# Editing an antibody Fv against a LamD-like capsid decoration protein

The target is a LamD-like capsid decoration protein from Zierdtviridae, or possibly one domain of it.

Target sequence: MAGLTPTRTNNQNVRDHTWLASREGVENARSITLHYASLNAAGTHKLENWVRGGTPLGEITTAGATKGQLGLYDPTATDGRQKHAGFLLDSVQLSDPVTGQANTPITGALHQRGQVLVNRLPVAFDASDADVSPYFIYRTQ

Starting Fv, with the heavy chain (HC) and light chain (LC) each numbered sequentially: VH: QVQLQESGPGLVKPSETLSLTCTVSGFSVLSANVHWVRQAPGKGLEWLGVIFPREPNEYNTPFTSRLTISVDTSKNQFSLKLSSVTAADTAVYYCAREYYTSLDHWGQGTLVTVSS VL: EIVLTQSPDFQSVTPKEKVTITCRASQSVGGNLHWYQQKPDQSPKLLIKHADELMSGIPSRFSGSGSGTDFTLTINSLEAEDAATYYCQQFLTFPLTFGQGTKLEIK

All structures and binding outcomes here are computed predictions, and none is measured.

## HC CDR2, LC CDR3 and other parts of the binding surface

Step 1 combines HC P53Y with LC F91M. Binding after these edits is predicted to be much reduced. In the starting design, HC Pro53 rests against target Ala124, while LC Phe91 lies on target Ala42 and shares a backbone hydrogen bond with it. The variant cannot be placed reliably on the target, so neither the bulkier tyrosine nor the missing phenyl ring can be singled out. The starting design remains the parent sequence, the best so far and the basis for the next edit.

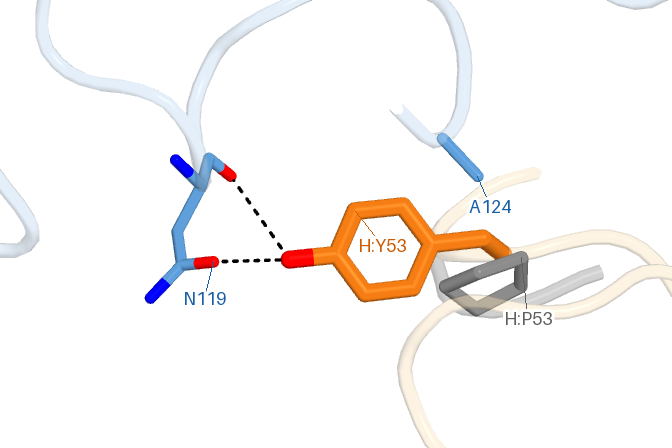
HC P53Y is shown near target Asn119 and Ala124, with the old side chain gray, the new one orange and the target's residues blue. Only one of the repeated predictions is pictured each time, with dashes for its possible hydrogen bonds; the text goes by what most predictions agree on, which may be fewer bonds.

Step 2 makes LC F94Y, and binding is expected to increase relative to the parent sequence. Either ring at this CDR3 position sits against target Ala42 and Gly43, small residues that let a flat side chain approach the backbone. The added hydroxyl finds no evident partner, so the contacts do not explain the gain. LC Tyr94 is carried forward.

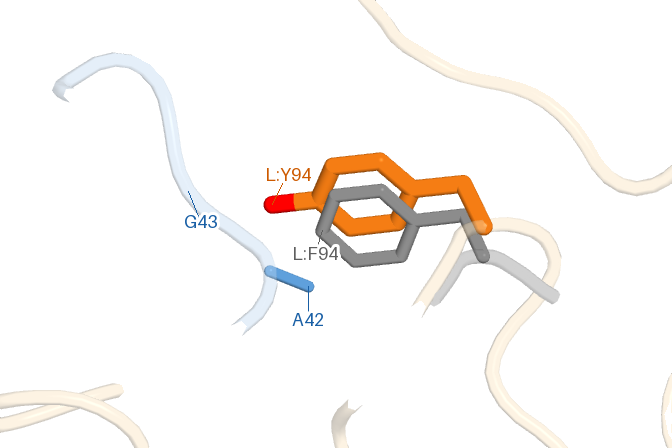
LC F94Y is shown beside target Ala42 and Gly43.

Step 3 tries LC K49H in the framework, and predicted affinity goes down sharply. LC Lys49 forms a salt bridge with target Asp74 and a hydrogen bond with target Thr76. Histidine, shorter and mostly neutral, only leans on that threonine. Farther away, HC Ser31 and Pro53 lose touch with target Asp126 and Ala124, and HC Tyr99 loses its hydrogen bond to target Asp129. The lysine may therefore help seat the whole Fv, and it stays.

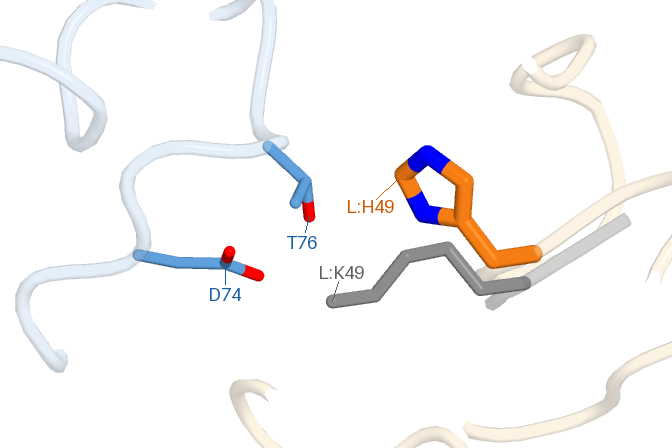
LC K49H is shown with target Asp74 and Thr76.

Step 4 looks at HC R54K with LC Y94A, and the prediction is much weaker binding. In the parent sequence, HC Arg54 lies against target Asn119 and hydrogen-bonds to its backbone, while LC Tyr94 covers target Ala42 and Gly43. No dependable complex emerges for the variant. Removing the tyrosine ring is a plausible cause, but the pair cannot establish that. Both edits are dropped.

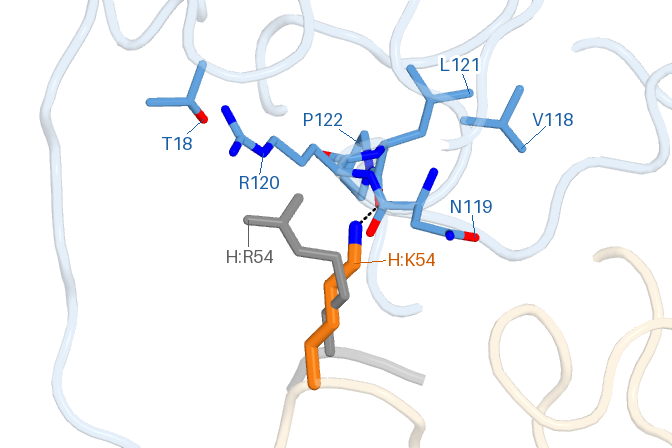
HC R54K is shown near target Asn119, Arg120 and Leu121.

Step 5 makes HC S102G, after which modelled binding is about unchanged. Neither serine nor glycine holds a lasting contact with the target from this CDR3 position, so there is probably little to lose. The parent sequence keeps serine.

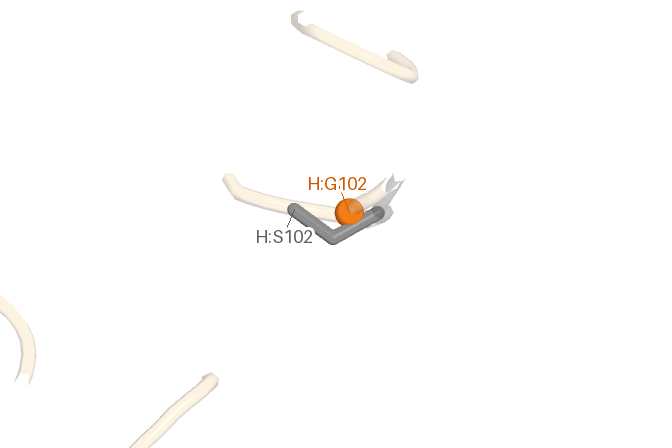
HC S102G is shown, with no target residue close enough to draw.

Step 6 pairs HC R54K with LC F91W, and binding is expected to rise above that of the parent sequence. Tryptophan keeps phenylalanine's packing and backbone pairing with target Ala42, and adds a hydrogen bond to that residue's backbone, presumably from the indole NH.

HC Lys54 only grazes target Asn119, Arg120 and Leu121, giving up the arginine's hydrogen bond. Elsewhere, LC Glu53 settles against target Ala77 and HC Pro53 leaves target Ala124. The tryptophan's new bond is a possible source of the gain, though this step does not separate the edits. Both enter the parent sequence.

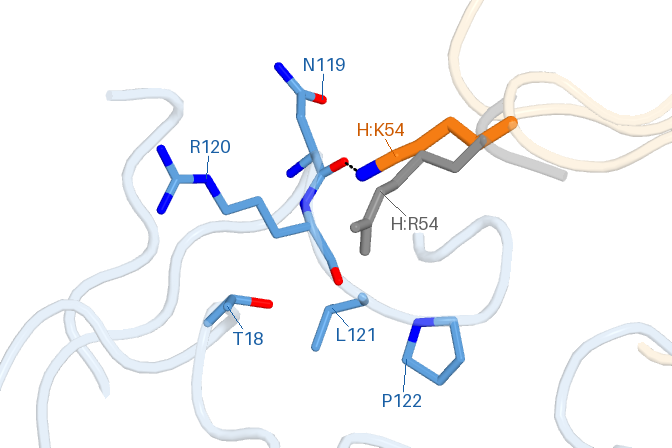
HC R54K is shown with target Thr18 and the stretch from Asn119 to Pro122.

## The CDR2 loops and the adjoining framework

Step 7 combines LC H50Y with LC Y94M, and predicted affinity falls steeply. LC His50 makes only marginal contact with target Asp74 and Arg81, whereas tyrosine hydrogen-bonds to that aspartate. LC Glu53 also ceases to sit near the aspartate's like charge. However, LC Met94 merely brushes target Ala42, where the ring covers both Ala42 and Gly43. As in step 4, losing the ring may be costly, but again another edit accompanies it. Neither is kept.

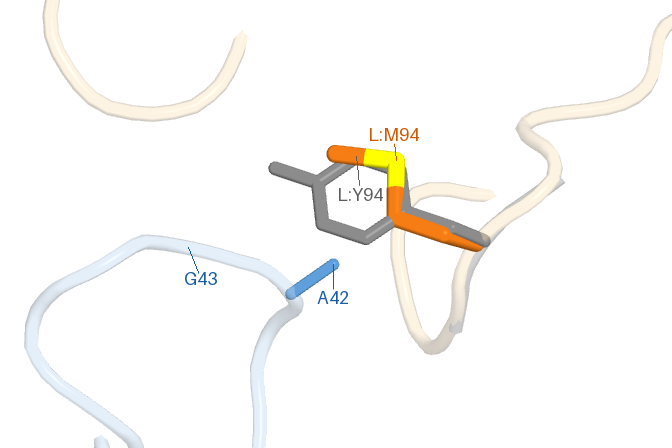
LC Y94M is shown beside target Ala42 and Gly43.

Step 8 examines HC P53F, which is predicted to make little difference to binding. The proline has no stable target contact in the current parent sequence, and phenylalanine reaches target Val123 and Ala124. Next door, HC Lys54 gains a hydrogen bond to the backbone of target Leu121 but comes close to the positive charge of target Arg52. The gains and the repulsion may cancel. Proline stays.

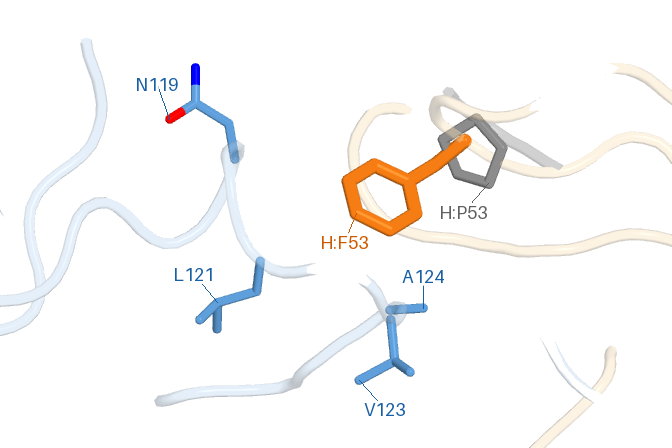
HC P53F is shown with target Asn119, Leu121, Val123 and Ala124.

Step 9 makes LC K49T, and computed binding afterwards is reduced. Threonine preserves the hydrogen bond to target Thr76 but cannot form the salt bridge to target Asp74. LC His50 now touches and hydrogen-bonds to that aspartate. LC Glu53 moves clear of it and exchanges its salt bridge with target Arg81 for a hydrogen bond to target Thr78. Together with step 3, this suggests that neutral contacts substitute poorly for the lysine's charge. The edit is discarded.

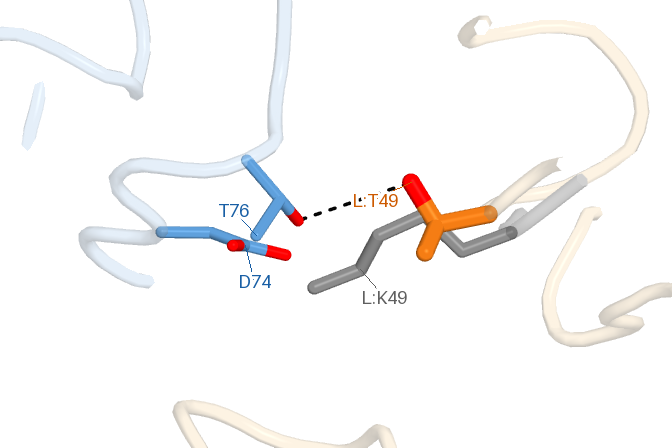
LC K49T is shown with target Asp74 and Thr76.

## The aromatic residues of the CDR3 loops

Step 10 tries LC W91Y, and binding is expected to drop far below that of the parent sequence. The backbone pairing with target Ala42 survives, but the additional hydrogen bond disappears and the ring shifts its packing to target Ala41. Tyrosine also carries a donor, but apparently in an unsuitable place to stand in for the indole NH. Tryptophan is retained.

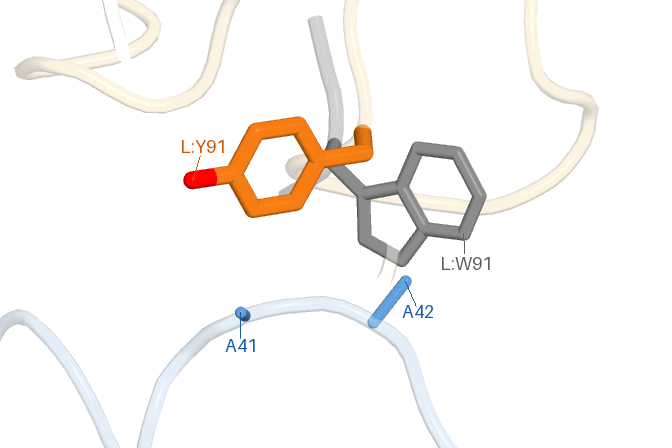
LC W91Y is shown beside target Ala41 and Ala42.

Step 11 joins LC N32I to LC W91Q, and predicted affinity goes down. In CDR1, isoleucine still touches target Ala41, but its hydrocarbon side chain cannot reproduce asparagine's hydrogen bond to the backbone of target Ala37. LC Gln91 keeps only the backbone pairing with target Ala42. Elsewhere, HC Pro53 and LC Lys49 gain packing against target Ala124 and Thr76, while LC Glu53 leaves target Ala77. Either edit could account for the decline, and both are set aside.

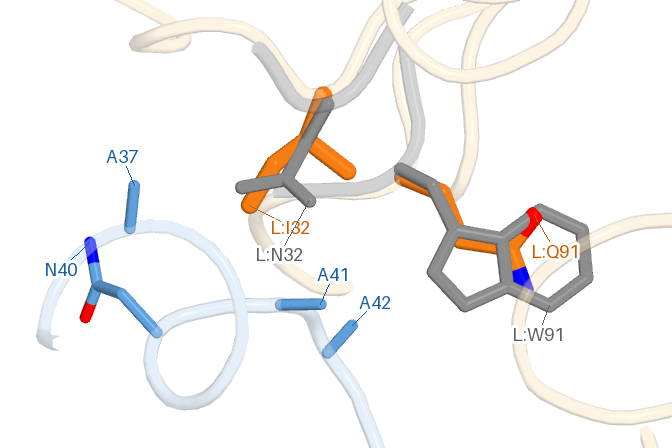
LC N32I and LC W91Q are shown with target Ala37, Asn40, Ala41 and Ala42.

Step 12 takes HC Y100F together with LC K49Y, and the prediction is a large loss of binding. HC Phe100 still lies along target Tyr73, Asp74 and Pro75, but without the hydroxyl it has no hydrogen bond to the backbone of target Asp126. LC Tyr49 contacts target Thr76 and bonds to its backbone, at the expense of the salt bridge to target Asp74. LC Glu53 also parts from target Asp74, Ala77 and Arg81. Since replacing the lysine is already unfavorable alone, the hydroxyl's own contribution is uncertain. The parent sequence is unchanged.

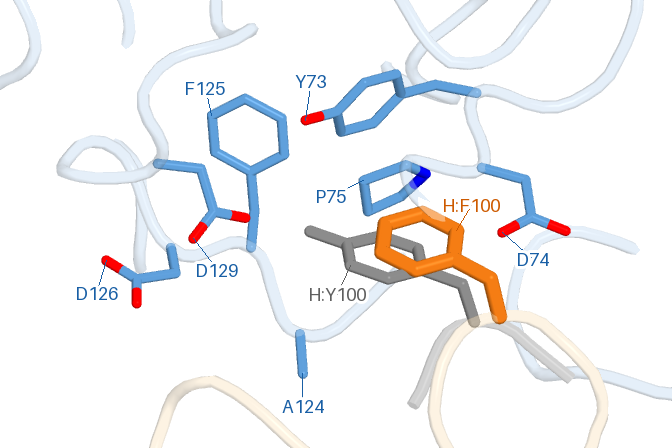
HC Y100F is shown with target Tyr73, Asp74, Pro75 and Asp126.

Step 13 restores a starting residue with LC W91F, after which predicted binding is reduced. Phenylalanine keeps the packing and backbone pairing with target Ala42 but lacks the additional hydrogen bond. HC Thr101 gains contact with target Ala41, and LC Tyr94 loses target Gly43. This reversal isolates the tryptophan and supports its contribution in step 6, probably through the indole's bond and broader surface. LC Trp91 stays.

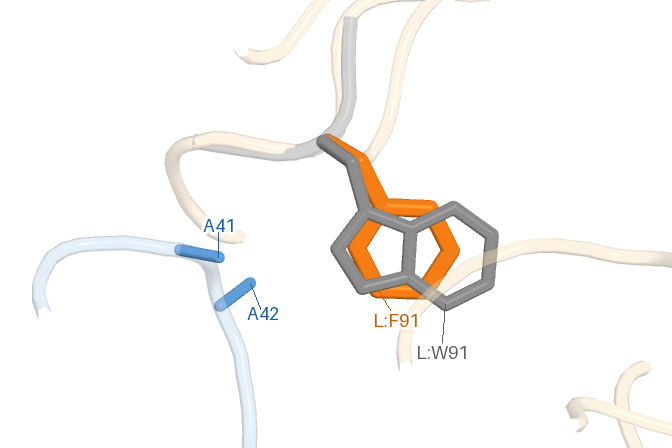
LC W91F is shown beside target Ala41 and Ala42.

Step 14 introduces HC Y100R and LC M55R, and binding is expected to decrease greatly. HC Arg100 runs along target Leu72 to Pro75 and bonds to the backbones of target Tyr73 and Ala124 instead of Asp126. LC Met55 lightly touches target Thr76, whereas arginine there finds no lasting partner, and LC Glu53 loses target Ala77. The contacts alone do not explain so large a drop, though partly burying a charge without a salt bridge may contribute. Neither edit is adopted.

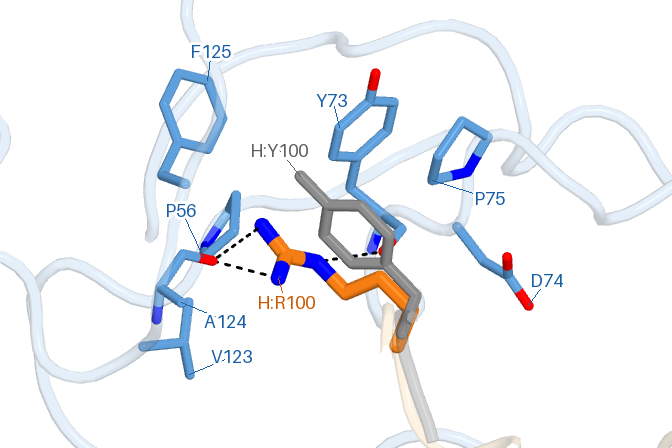
HC Y100R is shown with target Tyr73, Asp74, Pro75 and Ala124.

Step 15 combines HC S31E with HC Y100V. Predicted affinity goes down sharply, and the variant has no trustworthy bound arrangement. Valine is probably too short to replace the tyrosine along target Tyr73 to Pro75, and it has no hydroxyl to offer target Asp126. In CDR1, HC Ser31 only skims target Ala124 and Phe125, and glutamate might be repelled by the neighbouring aspartate. The causes cannot be separated, and both edits are dropped.

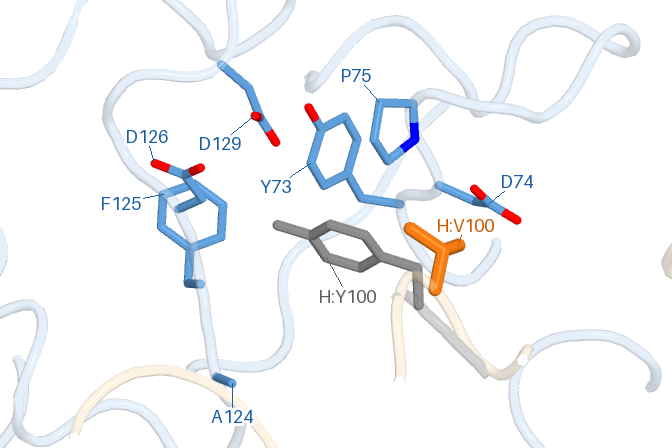
HC Y100V is laid onto the earlier design's pose, with target Tyr73, Asp74, Pro75 and Asp126.

## The CDR2 glutamates and neighbouring loops

Step 16 looks at HC S31K with HC E55L, and the prediction is weaker binding. HC Lys31 remains peripheral, grazing target Val118, Asn119 and Ala124. HC Leu55 retains the glutamate's packing against target Thr44 but loses the salt bridge to target Arg52. That charge pair is the likelier explanation, although neither edit is tested alone. The parent sequence stands.

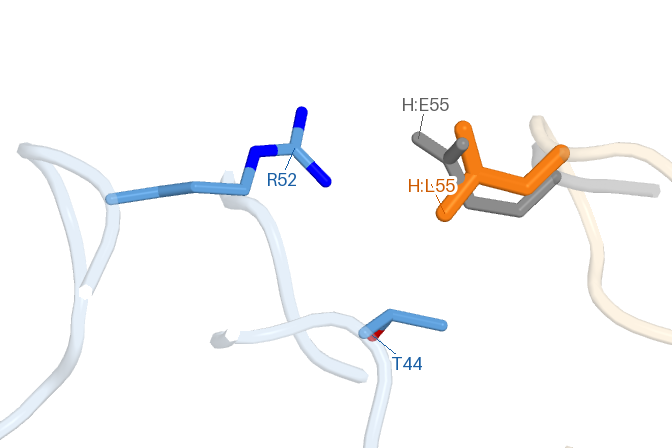
HC E55L is shown with target Thr44 and Arg52.

Step 17 pairs HC T101Y with LC E53M, and binding afterwards is predicted to improve. HC Thr101 scarcely reaches target Ala41, Ala42 and Leu72. The longer tyrosine extends from CDR3 to lie against target His45 and Leu72, and hydrogen-bonds to the histidine.

LC Glu53 touches target Ala77 and forms a salt bridge with target Arg81, but it also sits near the like charges of target Asp74 and Asp79. Methionine gives up the bridge, avoids the repulsion and rests against target Ala77 and Asp79. Fuller packing and reduced repulsion may both help, in unknown shares. Both edits are kept.

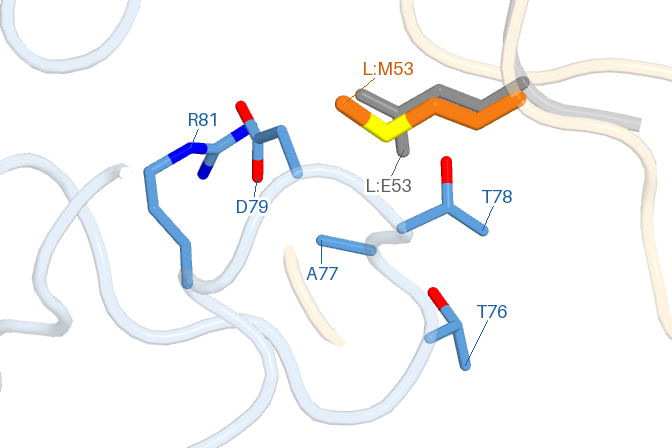
LC E53M is shown with target Ala77, Asp79 and Arg81.

## The whole interface

The best design carries HC R54K and T101Y with LC E53M, F91W and F94Y. It is predicted to bind far better than the starting Fv, and its interface is modelled with confidence.

Final sequence: VH: QVQLQESGPGLVKPSETLSLTCTVSGFSVLSANVHWVRQAPGKGLEWLGVIFPKEPNEYNTPFTSRLTISVDTSKNQFSLKLSSVTAADTAVYYCAREYYYSLDHWGQGTLVTVSS VL: EIVLTQSPDFQSVTPKEKVTITCRASQSVGGNLHWYQQKPDQSPKLLIKHADMLMSGIPSRFSGSGSGTDFTLTINSLEAEDAATYYCQQWLTYPLTFGQGTKLEIK

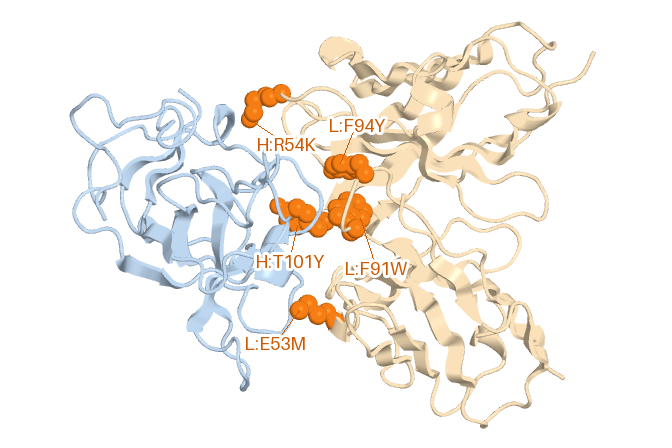
The whole final complex is shown with the target pale blue, the binder pale orange and the side chains that differ from the start as orange spheres.

Along the target loop from Ala41 to Gly43, the predictions favor aromatic side chains and hydrogen bonds to the backbone. Single edits support tryptophan over phenylalanine or tyrosine at LC 91, and tyrosine over phenylalanine at LC 94. LC Asn32 and Leu92 complete this patch by bonding to the backbones of target Ala37 and Ala42.

Around target Asp74, they favor a positive lysine at LC 49. With evidence only from paired edits, they also favor neutral methionine at LC 53, tyrosine at HC 100 along target Tyr73 to Pro75, tyrosine at HC 101 against target His45 and Leu72, and glutamate at HC 55 opposite target Arg52. HC Phe52 and Tyr99 supply further aromatic contacts but are never varied, while HC 53 tolerates phenylalanine and HC 102 tolerates glycine.

The changes to avoid, on these predictions, are removing the charge at LC 49, replacing the indole at LC 91 and, less certainly, giving up the tyrosines at LC 94 and HC 100 or the acid at HC 55.